# Substitutions in a minibinder directed at a Scytonema response regulator

The surface that the binder covers on its target, a two-component system response regulator from Scytonema, combines an exposed hydrophobic helix face with an adjoining loop and a rim of charged, mostly acidic, side chains.

Target sequence: MANMIMLKNSEKHELYDRQKLFQNLSGLQVLVIDDNADFLNLMVLILEDYGVTVMTAESANEAIEAIKKFTINLLIIDIVMPDEDGFSLIRKIRTLIIPEKRSIPAIALTALDIDAKHNLALVSGFQIYLNKPVELITLIEKIAKLVDKCTCCK

Starting minibinder, 67 residues: MSKSSFFKERFPEKSAEIFLRRVLELLKEDPNSERAKRYKKAFEKFKKDIAGMKISKEIEELIKKIQ

At the outset, a binder loop lies along target residues Lys132 to Glu135. The binder's first helix reaches target Leu136, Leu42 and Arg18, while its second follows the target helix from Asp38 to Asp49.

All structures and outcomes here are computed predictions, not experimental measurements. Each candidate carries substitutions in the binder and is compared with the parent sequence, meaning the highest-ranking design up to that point.

## 1. p.Phe19Tyr

The p.Phe19Tyr candidate ranks far lower than the parent sequence and is set aside. Binder Phe19, in the first helix, rests against target Leu42, whereas the tyrosine variant cannot be placed reliably. The added hydroxyl may be costly to bury in these hydrophobic surroundings.

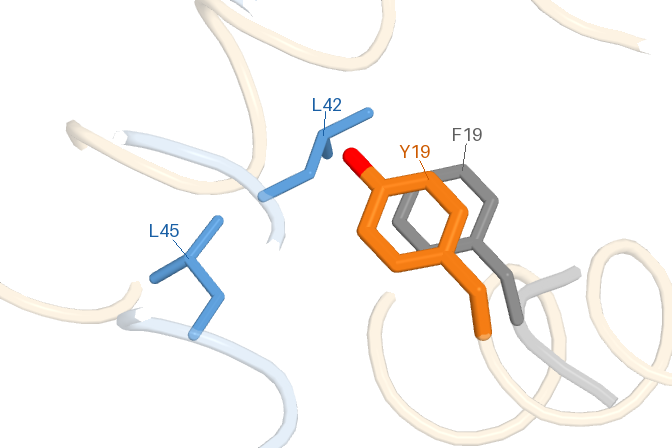
The p.Phe19Tyr site, with the old side chain in gray, the new one in orange, and target Leu42 and Leu45 in blue. Throughout, dashed lines are the polar contacts of just the one model drawn; some don't hold up in repeat predictions, and the text doesn't count them.

## 2. p.Ile18Gln + p.Glu25Gln + p.Tyr39Val

Together, p.Ile18Gln + p.Glu25Gln + p.Tyr39Val give a large predicted loss and are not retained. In the parent sequence, Ile18 of the first helix grazes target Tyr16 and Leu136, and binder Glu25 forms a salt bridge with target Arg18. Tyr39 of the second helix lies against target Leu45, hydrogen bonding to its backbone and to target Asp49. The candidate has no dependable binding geometry, and the loss cannot be assigned to any single substitution.

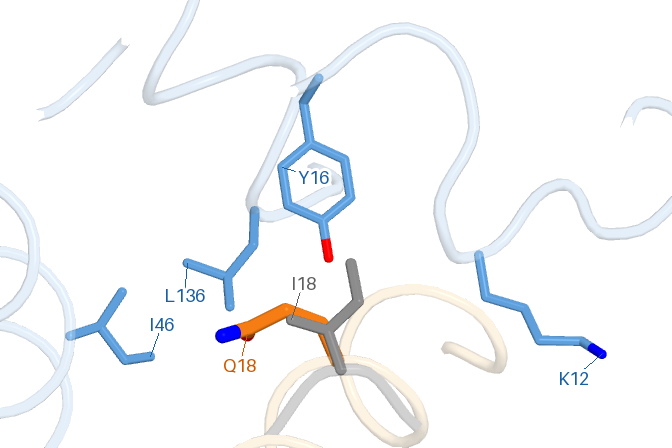
The p.Ile18Gln site, with the variant overlaid on the earlier pose, beside target Lys12, Tyr16, Ile46 and Leu136.

## 3. p.Arg10Asn

With p.Arg10Asn, the modelled interaction is essentially unchanged, and the parent sequence stands. Arg10, in the binder loop, pairs with target Asp34 but sits near the positive charge of target Lys132. Asparagine gives up the salt bridge, contacts target Phe39, hydrogen bonds to target Lys132, and makes a backbone hydrogen bond with target Val134. These changes appear to offset one another.

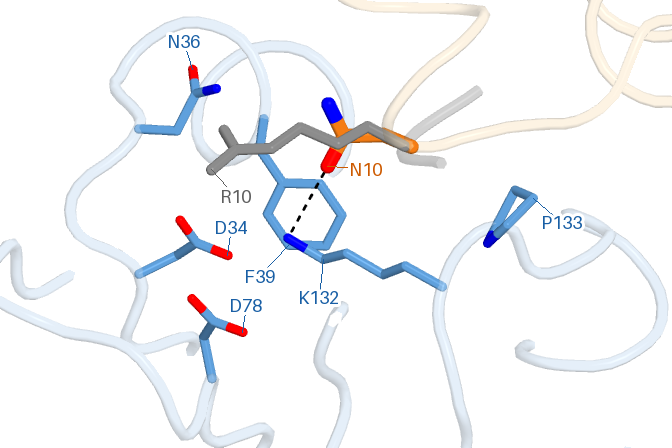
The p.Arg10Asn site among target Asp34, Asn36, Phe39, Asp78, Lys132 and Pro133.

## 4. p.Glu17Gly

The p.Glu17Gly candidate ranks about level with the parent sequence and is not adopted. Glu17, in the binder's first helix, only skims target His13, and glycine makes no persistent contact. The glutamate side chain seems to contribute little.

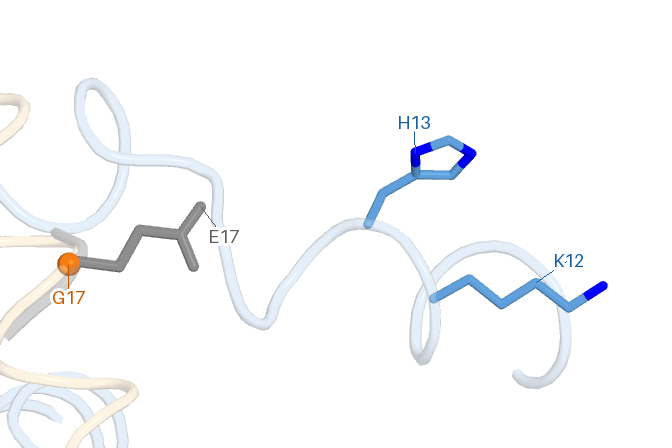
The p.Glu17Gly site near target Lys12 and His13.

## 5. p.Arg38Thr

The substitution p.Arg38Thr is predicted to impair binding severely, so arginine stays. From the second helix, binder Arg38 lies against target Leu45 and forms a salt bridge with target Glu48. With threonine, no trustworthy placement emerges. A short, neutral side chain probably cannot replace arginine's long aliphatic stem and charged tip.

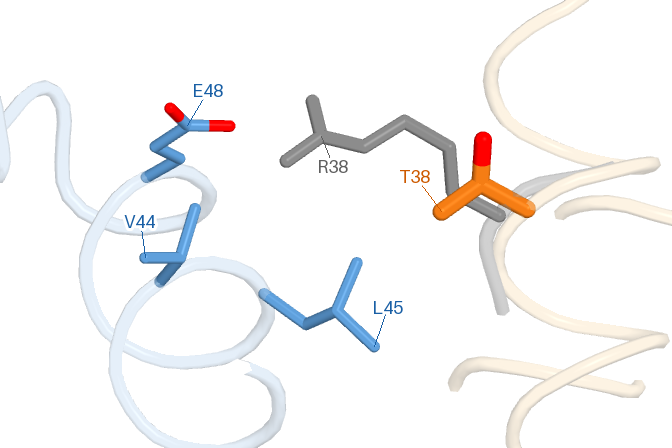
The p.Arg38Thr site beside target Val44, Leu45 and Glu48.

## 6. p.Glu17Gln

No appreciable predicted gain or loss follows p.Glu17Gln, and the parent sequence is kept. Glutamine has no stable target partner in place of the marginal contact with target His13, and binder Lys14 no longer rests on target Glu135. Taken with the glycine result, this suggests that position 17 does not need its charge.

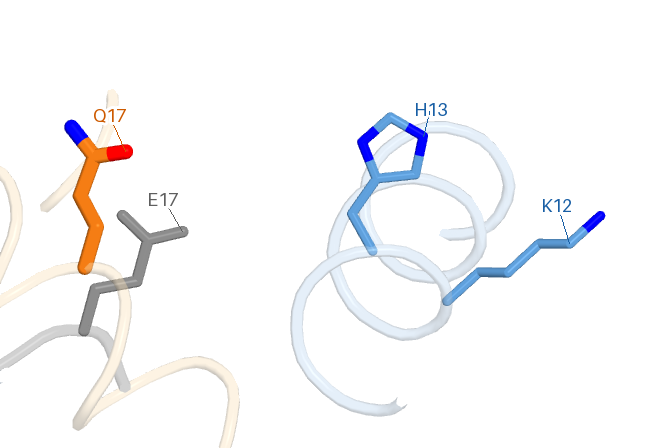
The p.Glu17Gln site with target Lys12 and His13.

## 7. p.Pro12Thr

The modelled interaction gets much stronger with p.Pro12Thr, and this candidate becomes the parent sequence. Pro12, in the binder loop, sits against target Pro133, Val134 and Glu135. Threonine still contacts the proline and glutamate, and now forms a backbone-to-backbone hydrogen bond with the valine. Binder Arg10 also acquires a backbone bond to target Val134, and binder Ile18 meets target Ile137.

Proline lacks an amide hydrogen and restricts the main chain, so replacing it plausibly lets the binder loop pair with the target backbone, much as neighbouring strands do.

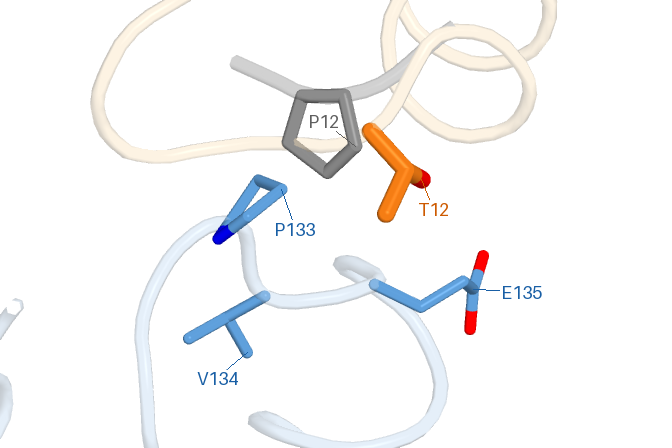
The p.Pro12Thr site along target Pro133, Val134 and Glu135.

## 8. p.Ser15Val + p.Arg22Asn + p.Arg35Asn

The combination p.Ser15Val + p.Arg22Asn + p.Arg35Asn ranks lower and is dropped. In the parent's first helix, Ser15 hydrogen bonds to the backbone of target Val134 and Leu136, and Arg22 pairs with target Asp49. Arg35, in its second helix, forms salt bridges with target Glu48 and Asp49.

The candidate docks differently: binder Val15 meets target Gly27, binder Asn22 meets target Gln29, Phe70 and Thr71, and binder Asn35 meets target Met55 and Thr56. Removing several polar anchors may have released the original arrangement, but their separate effects are unresolved.

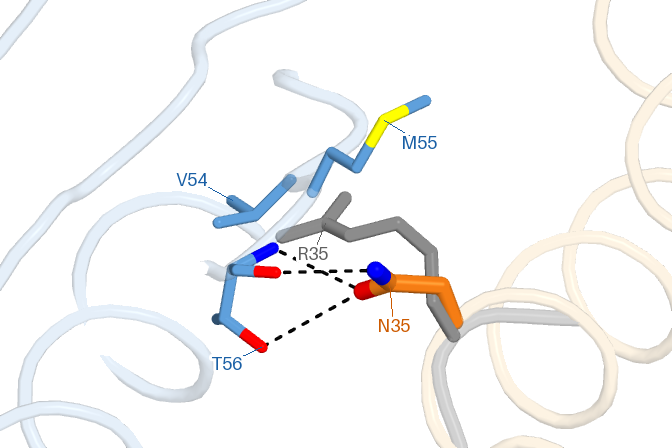
The p.Arg35Asn site, with the old binder overlaid on the new pose, near target Val54, Met55 and Thr56.

## 9. p.Lys14Asp

Predicted binding holds about steady with p.Lys14Asp, which is not carried forward. Lys14, in the binder's first helix, forms a salt bridge with target Glu14 and contacts target Glu135. Aspartate instead puts a negative charge near the latter. The contacts do not explain why this apparently unfavourable reversal is tolerated.

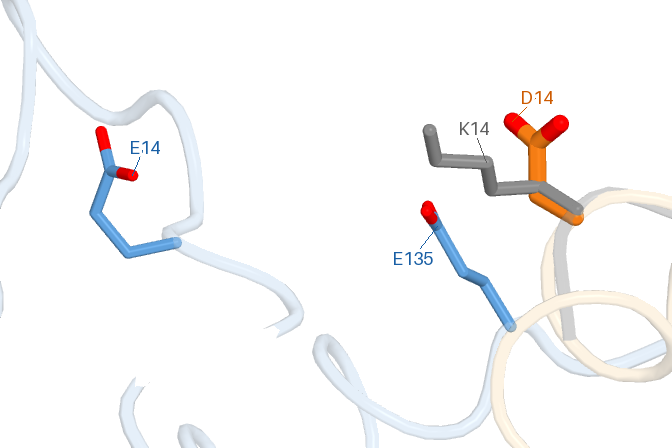
The p.Lys14Asp site with target Glu14 and Glu135.

## 10. p.Lys8Asn

A predicted loss accompanies p.Lys8Asn, so lysine remains. Lys8, in the binder loop, has only a glancing contact with target Pro133, and asparagine has no lasting one. So small a difference does not account for the result, although losing a positive charge near an acidic surface could contribute.

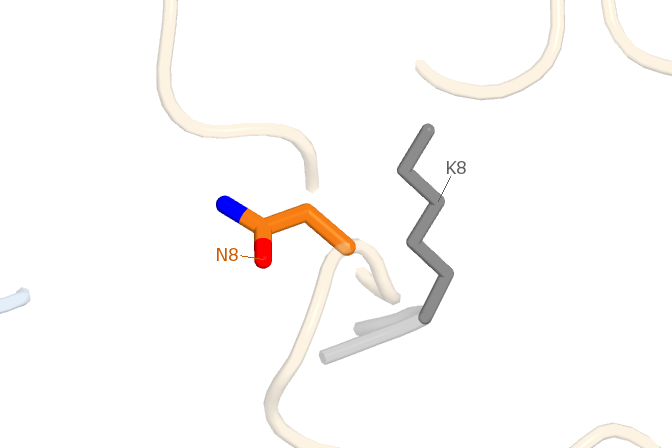
The p.Lys8Asn site, with no target residue close enough to be drawn.

## 11. p.Arg35Leu

The substitution p.Arg35Leu is predicted to improve binding and joins Thr12 in the parent sequence. Binder Arg35 has salt bridges with target Glu48 and Asp49 and a hydrogen bond to the backbone of target Leu45. Leucine only brushes target Leu45 and Asp49. In addition, binder Arg10 loses a salt bridge with target Asp78, and binder Tyr39 loses its bond to the target Leu45 backbone.

These lost contacts do not explain a gain. Leucine might relieve crowding of positive charge near binder Arg22 and Arg38, but this is conjecture.

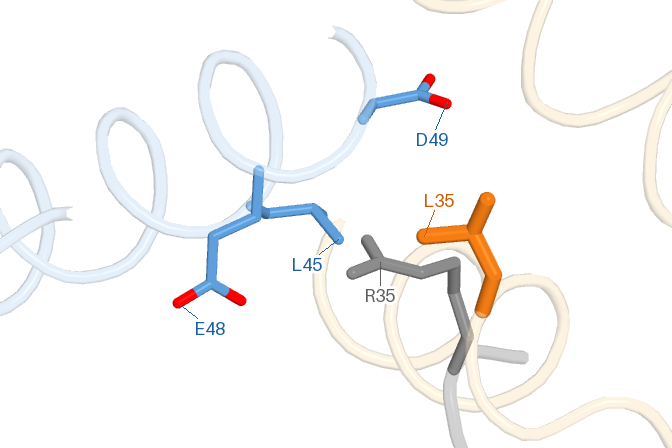
The p.Arg35Leu site beside target Leu45, Glu48 and Asp49.

## 12. p.Glu9Gly

The p.Glu9Gly candidate ranks about the same, leaving the parent sequence in place. Either residue at this loop position makes only marginal contact with target Lys132 and Pro133. Binder Arg10 regains its salt bridge with target Asp78 while binder Phe6 leaves target Asp38, with no evident net effect.

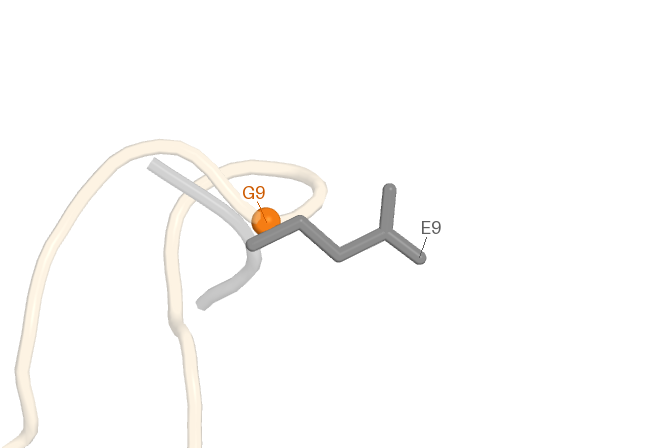
The p.Glu9Gly site, with no target residue within drawing range.

## 13. p.Glu9Gly + p.Arg10Tyr + p.Ile50Leu

Combining p.Glu9Gly + p.Arg10Tyr + p.Ile50Leu yields a predicted gain, and all three enter the parent sequence. Binder Tyr10 replaces the salt bridge to target Asp34 with a hydrogen bond and fits against target Asp34, Asn36, Phe39 and Lys132. It keeps the backbone bond to target Val134 and removes the like-charge pairing with target Lys132. Nearby, binder Ser5 reaches target Pro133 and binder Lys8 pairs with target Asp38, while binder Phe6 withdraws from target Asp38 and Leu42.

Binder Gly9 remains peripheral, and position 50, in the second helix, has no sustained target contact before or after. Since p.Glu9Gly alone is neutral, tyrosine is the likeliest contributor, though this candidate does not isolate it.

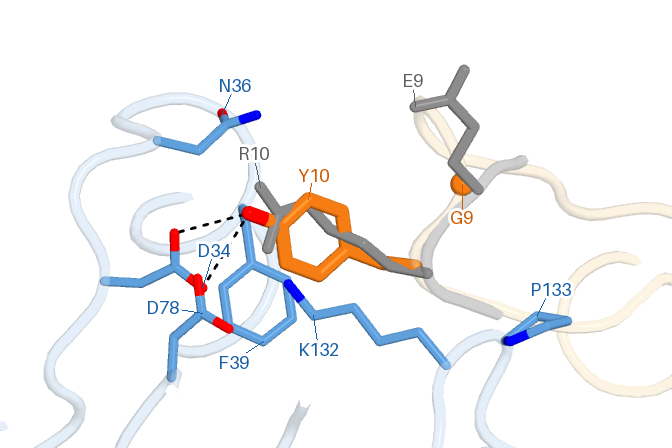
The p.Arg10Tyr + p.Glu9Gly sites with target Asp34, Asn36, Phe39, Asp78, Lys132 and Pro133.

## 14. p.Tyr10Phe

With p.Tyr10Phe, the modelled interaction gets weaker, and tyrosine is retained. Phenylalanine preserves the contacts with target Asn36 and Phe39 and the backbone bond to target Val134, but no longer engages target Asp34 or Lys132. Binder Phe19 also loses contact with target Leu42. The side chains differ only by a hydroxyl, which suggests that its bond to the aspartate helps seat the ring.

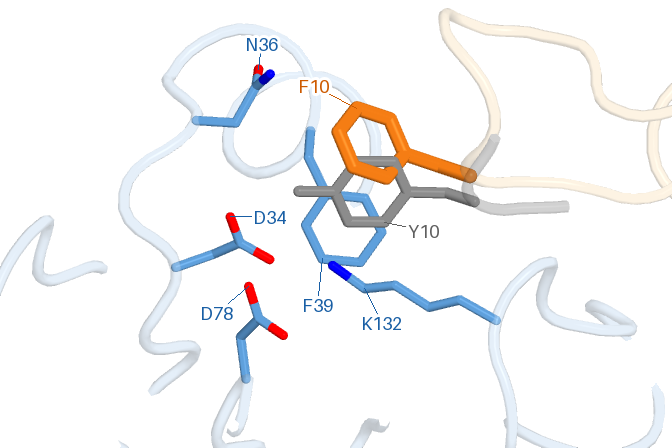
The p.Tyr10Phe site among target Asp34, Asn36, Phe39, Asp78 and Lys132.

## 15. p.Arg22Asp

The p.Arg22Asp candidate ranks much lower and is discarded. Binder Arg22 forms a salt bridge with target Asp49 and lies against target Arg18 despite their shared charge. The aspartate variant has no reliably predicted arrangement on the target. Turning attraction to target Asp49 into repulsion, with a much shorter side chain, is a plausible cause.

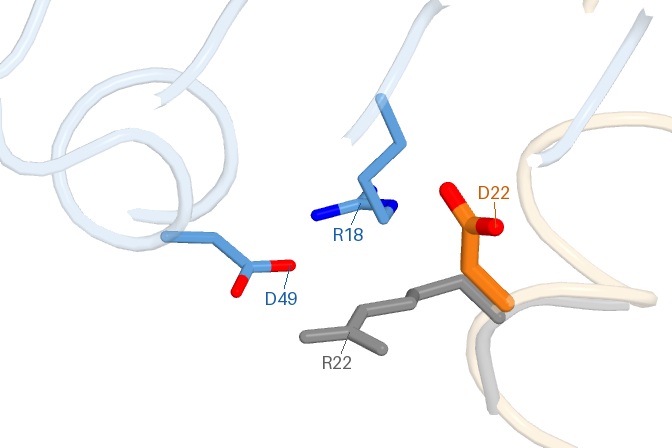
The p.Arg22Asp site, with the variant overlaid on the earlier pose, beside target Arg18 and Asp49.

## 16. p.Thr12Asp

The substitution p.Thr12Asp leaves predicted binding much as it is, and threonine stays. Aspartate maintains the backbone hydrogen bond with target Val134 and still touches target Glu135, despite their like charges, but loses contact with target Pro133. This tolerance supports the inference that the earlier gain at position 12 comes mainly from removing proline.

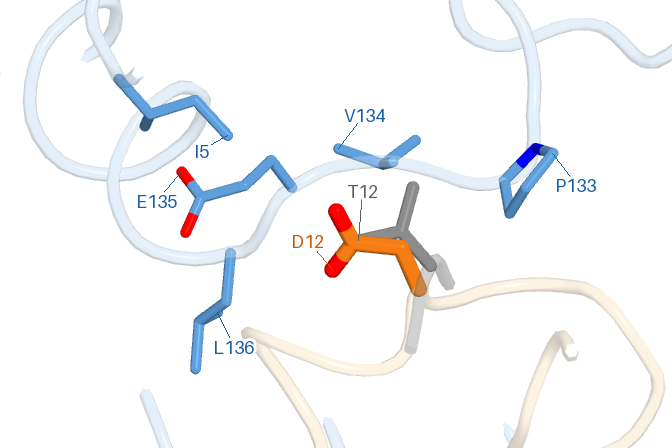
The p.Thr12Asp site with target Ile5, Pro133, Val134, Glu135 and Leu136.

## 17. p.Tyr39Leu

The p.Tyr39Leu substitution is predicted to impair binding and is not adopted. Binder Tyr39 lies across target Leu45 and Asp49 and hydrogen bonds to the latter, whereas leucine holds no consistent contact. Binder Lys8 also loses its salt bridge with target Asp38, and binder Leu35 separates from target Asp49. New packing by binder Phe6, Phe19 and Arg22, against target Leu42, Ile46 and Asp49 respectively, apparently does not compensate. Tyrosine's reach and hydroxyl probably suit this boundary between hydrophobic and acidic surface.

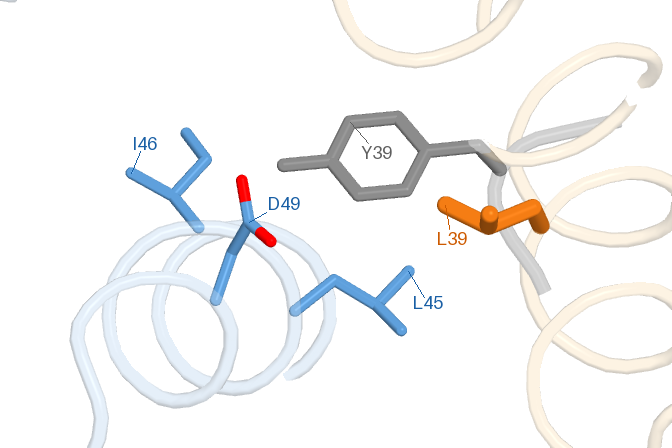
The p.Tyr39Leu site near target Leu45, Ile46 and Asp49.

## Final design and interface preferences

Candidate 13 is the best design overall. It carries p.Glu9Gly + p.Arg10Tyr + p.Pro12Thr + p.Arg35Leu + p.Ile50Leu, ranks far higher than the starting design, and has a confidently predicted interface.

Final sequence: MSKSSFFKGYFTEKSAEIFLRRVLELLKEDPNSELAKRYKKAFEKFKKDLAGMKISKEIEELIKKIQ

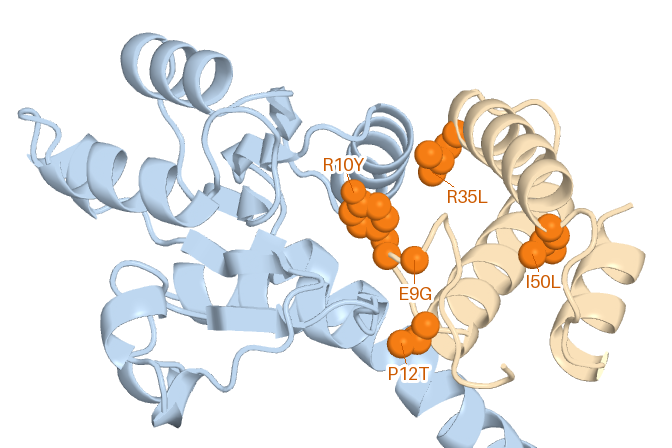
The whole final complex, with the target in pale blue, the binder in pale orange, and side chains that differ from the start as orange spheres.

The predictions favor a binder loop whose backbone pairs with target Val134 through positions 10 and 12. Threonine and aspartate serve about equally at 12, where proline is best avoided. At 10, tyrosine is preferred to phenylalanine, offering both a ring for target Phe39 and a hydroxyl for target Asp34.

In the modelled hydrophobic centre, binder Phe7, Phe11 and Phe19 cover target Leu42. Alongside, binder Ile18 meets target Ile137 and binder Ser15 bonds to the target backbone. Of these, only Phe19 is varied alone, and adding a hydroxyl there is strongly disfavored.

At the acidic rim, the predictions favor arginine at binder positions 22 and 38, facing target Asp49 and Glu48, together with tyrosine at 39 and lysine at 8. The shorter replacements tried at these positions all rank lower. Charge pairing is not always rewarded, however: binder position 35 fares better with leucine than arginine, and positions 9, 14 and 17 tolerate the charge changes examined. The main things to avoid are therefore proline at 12, added polarity at 19, an acid at 22, and short side chains at 38 and 39.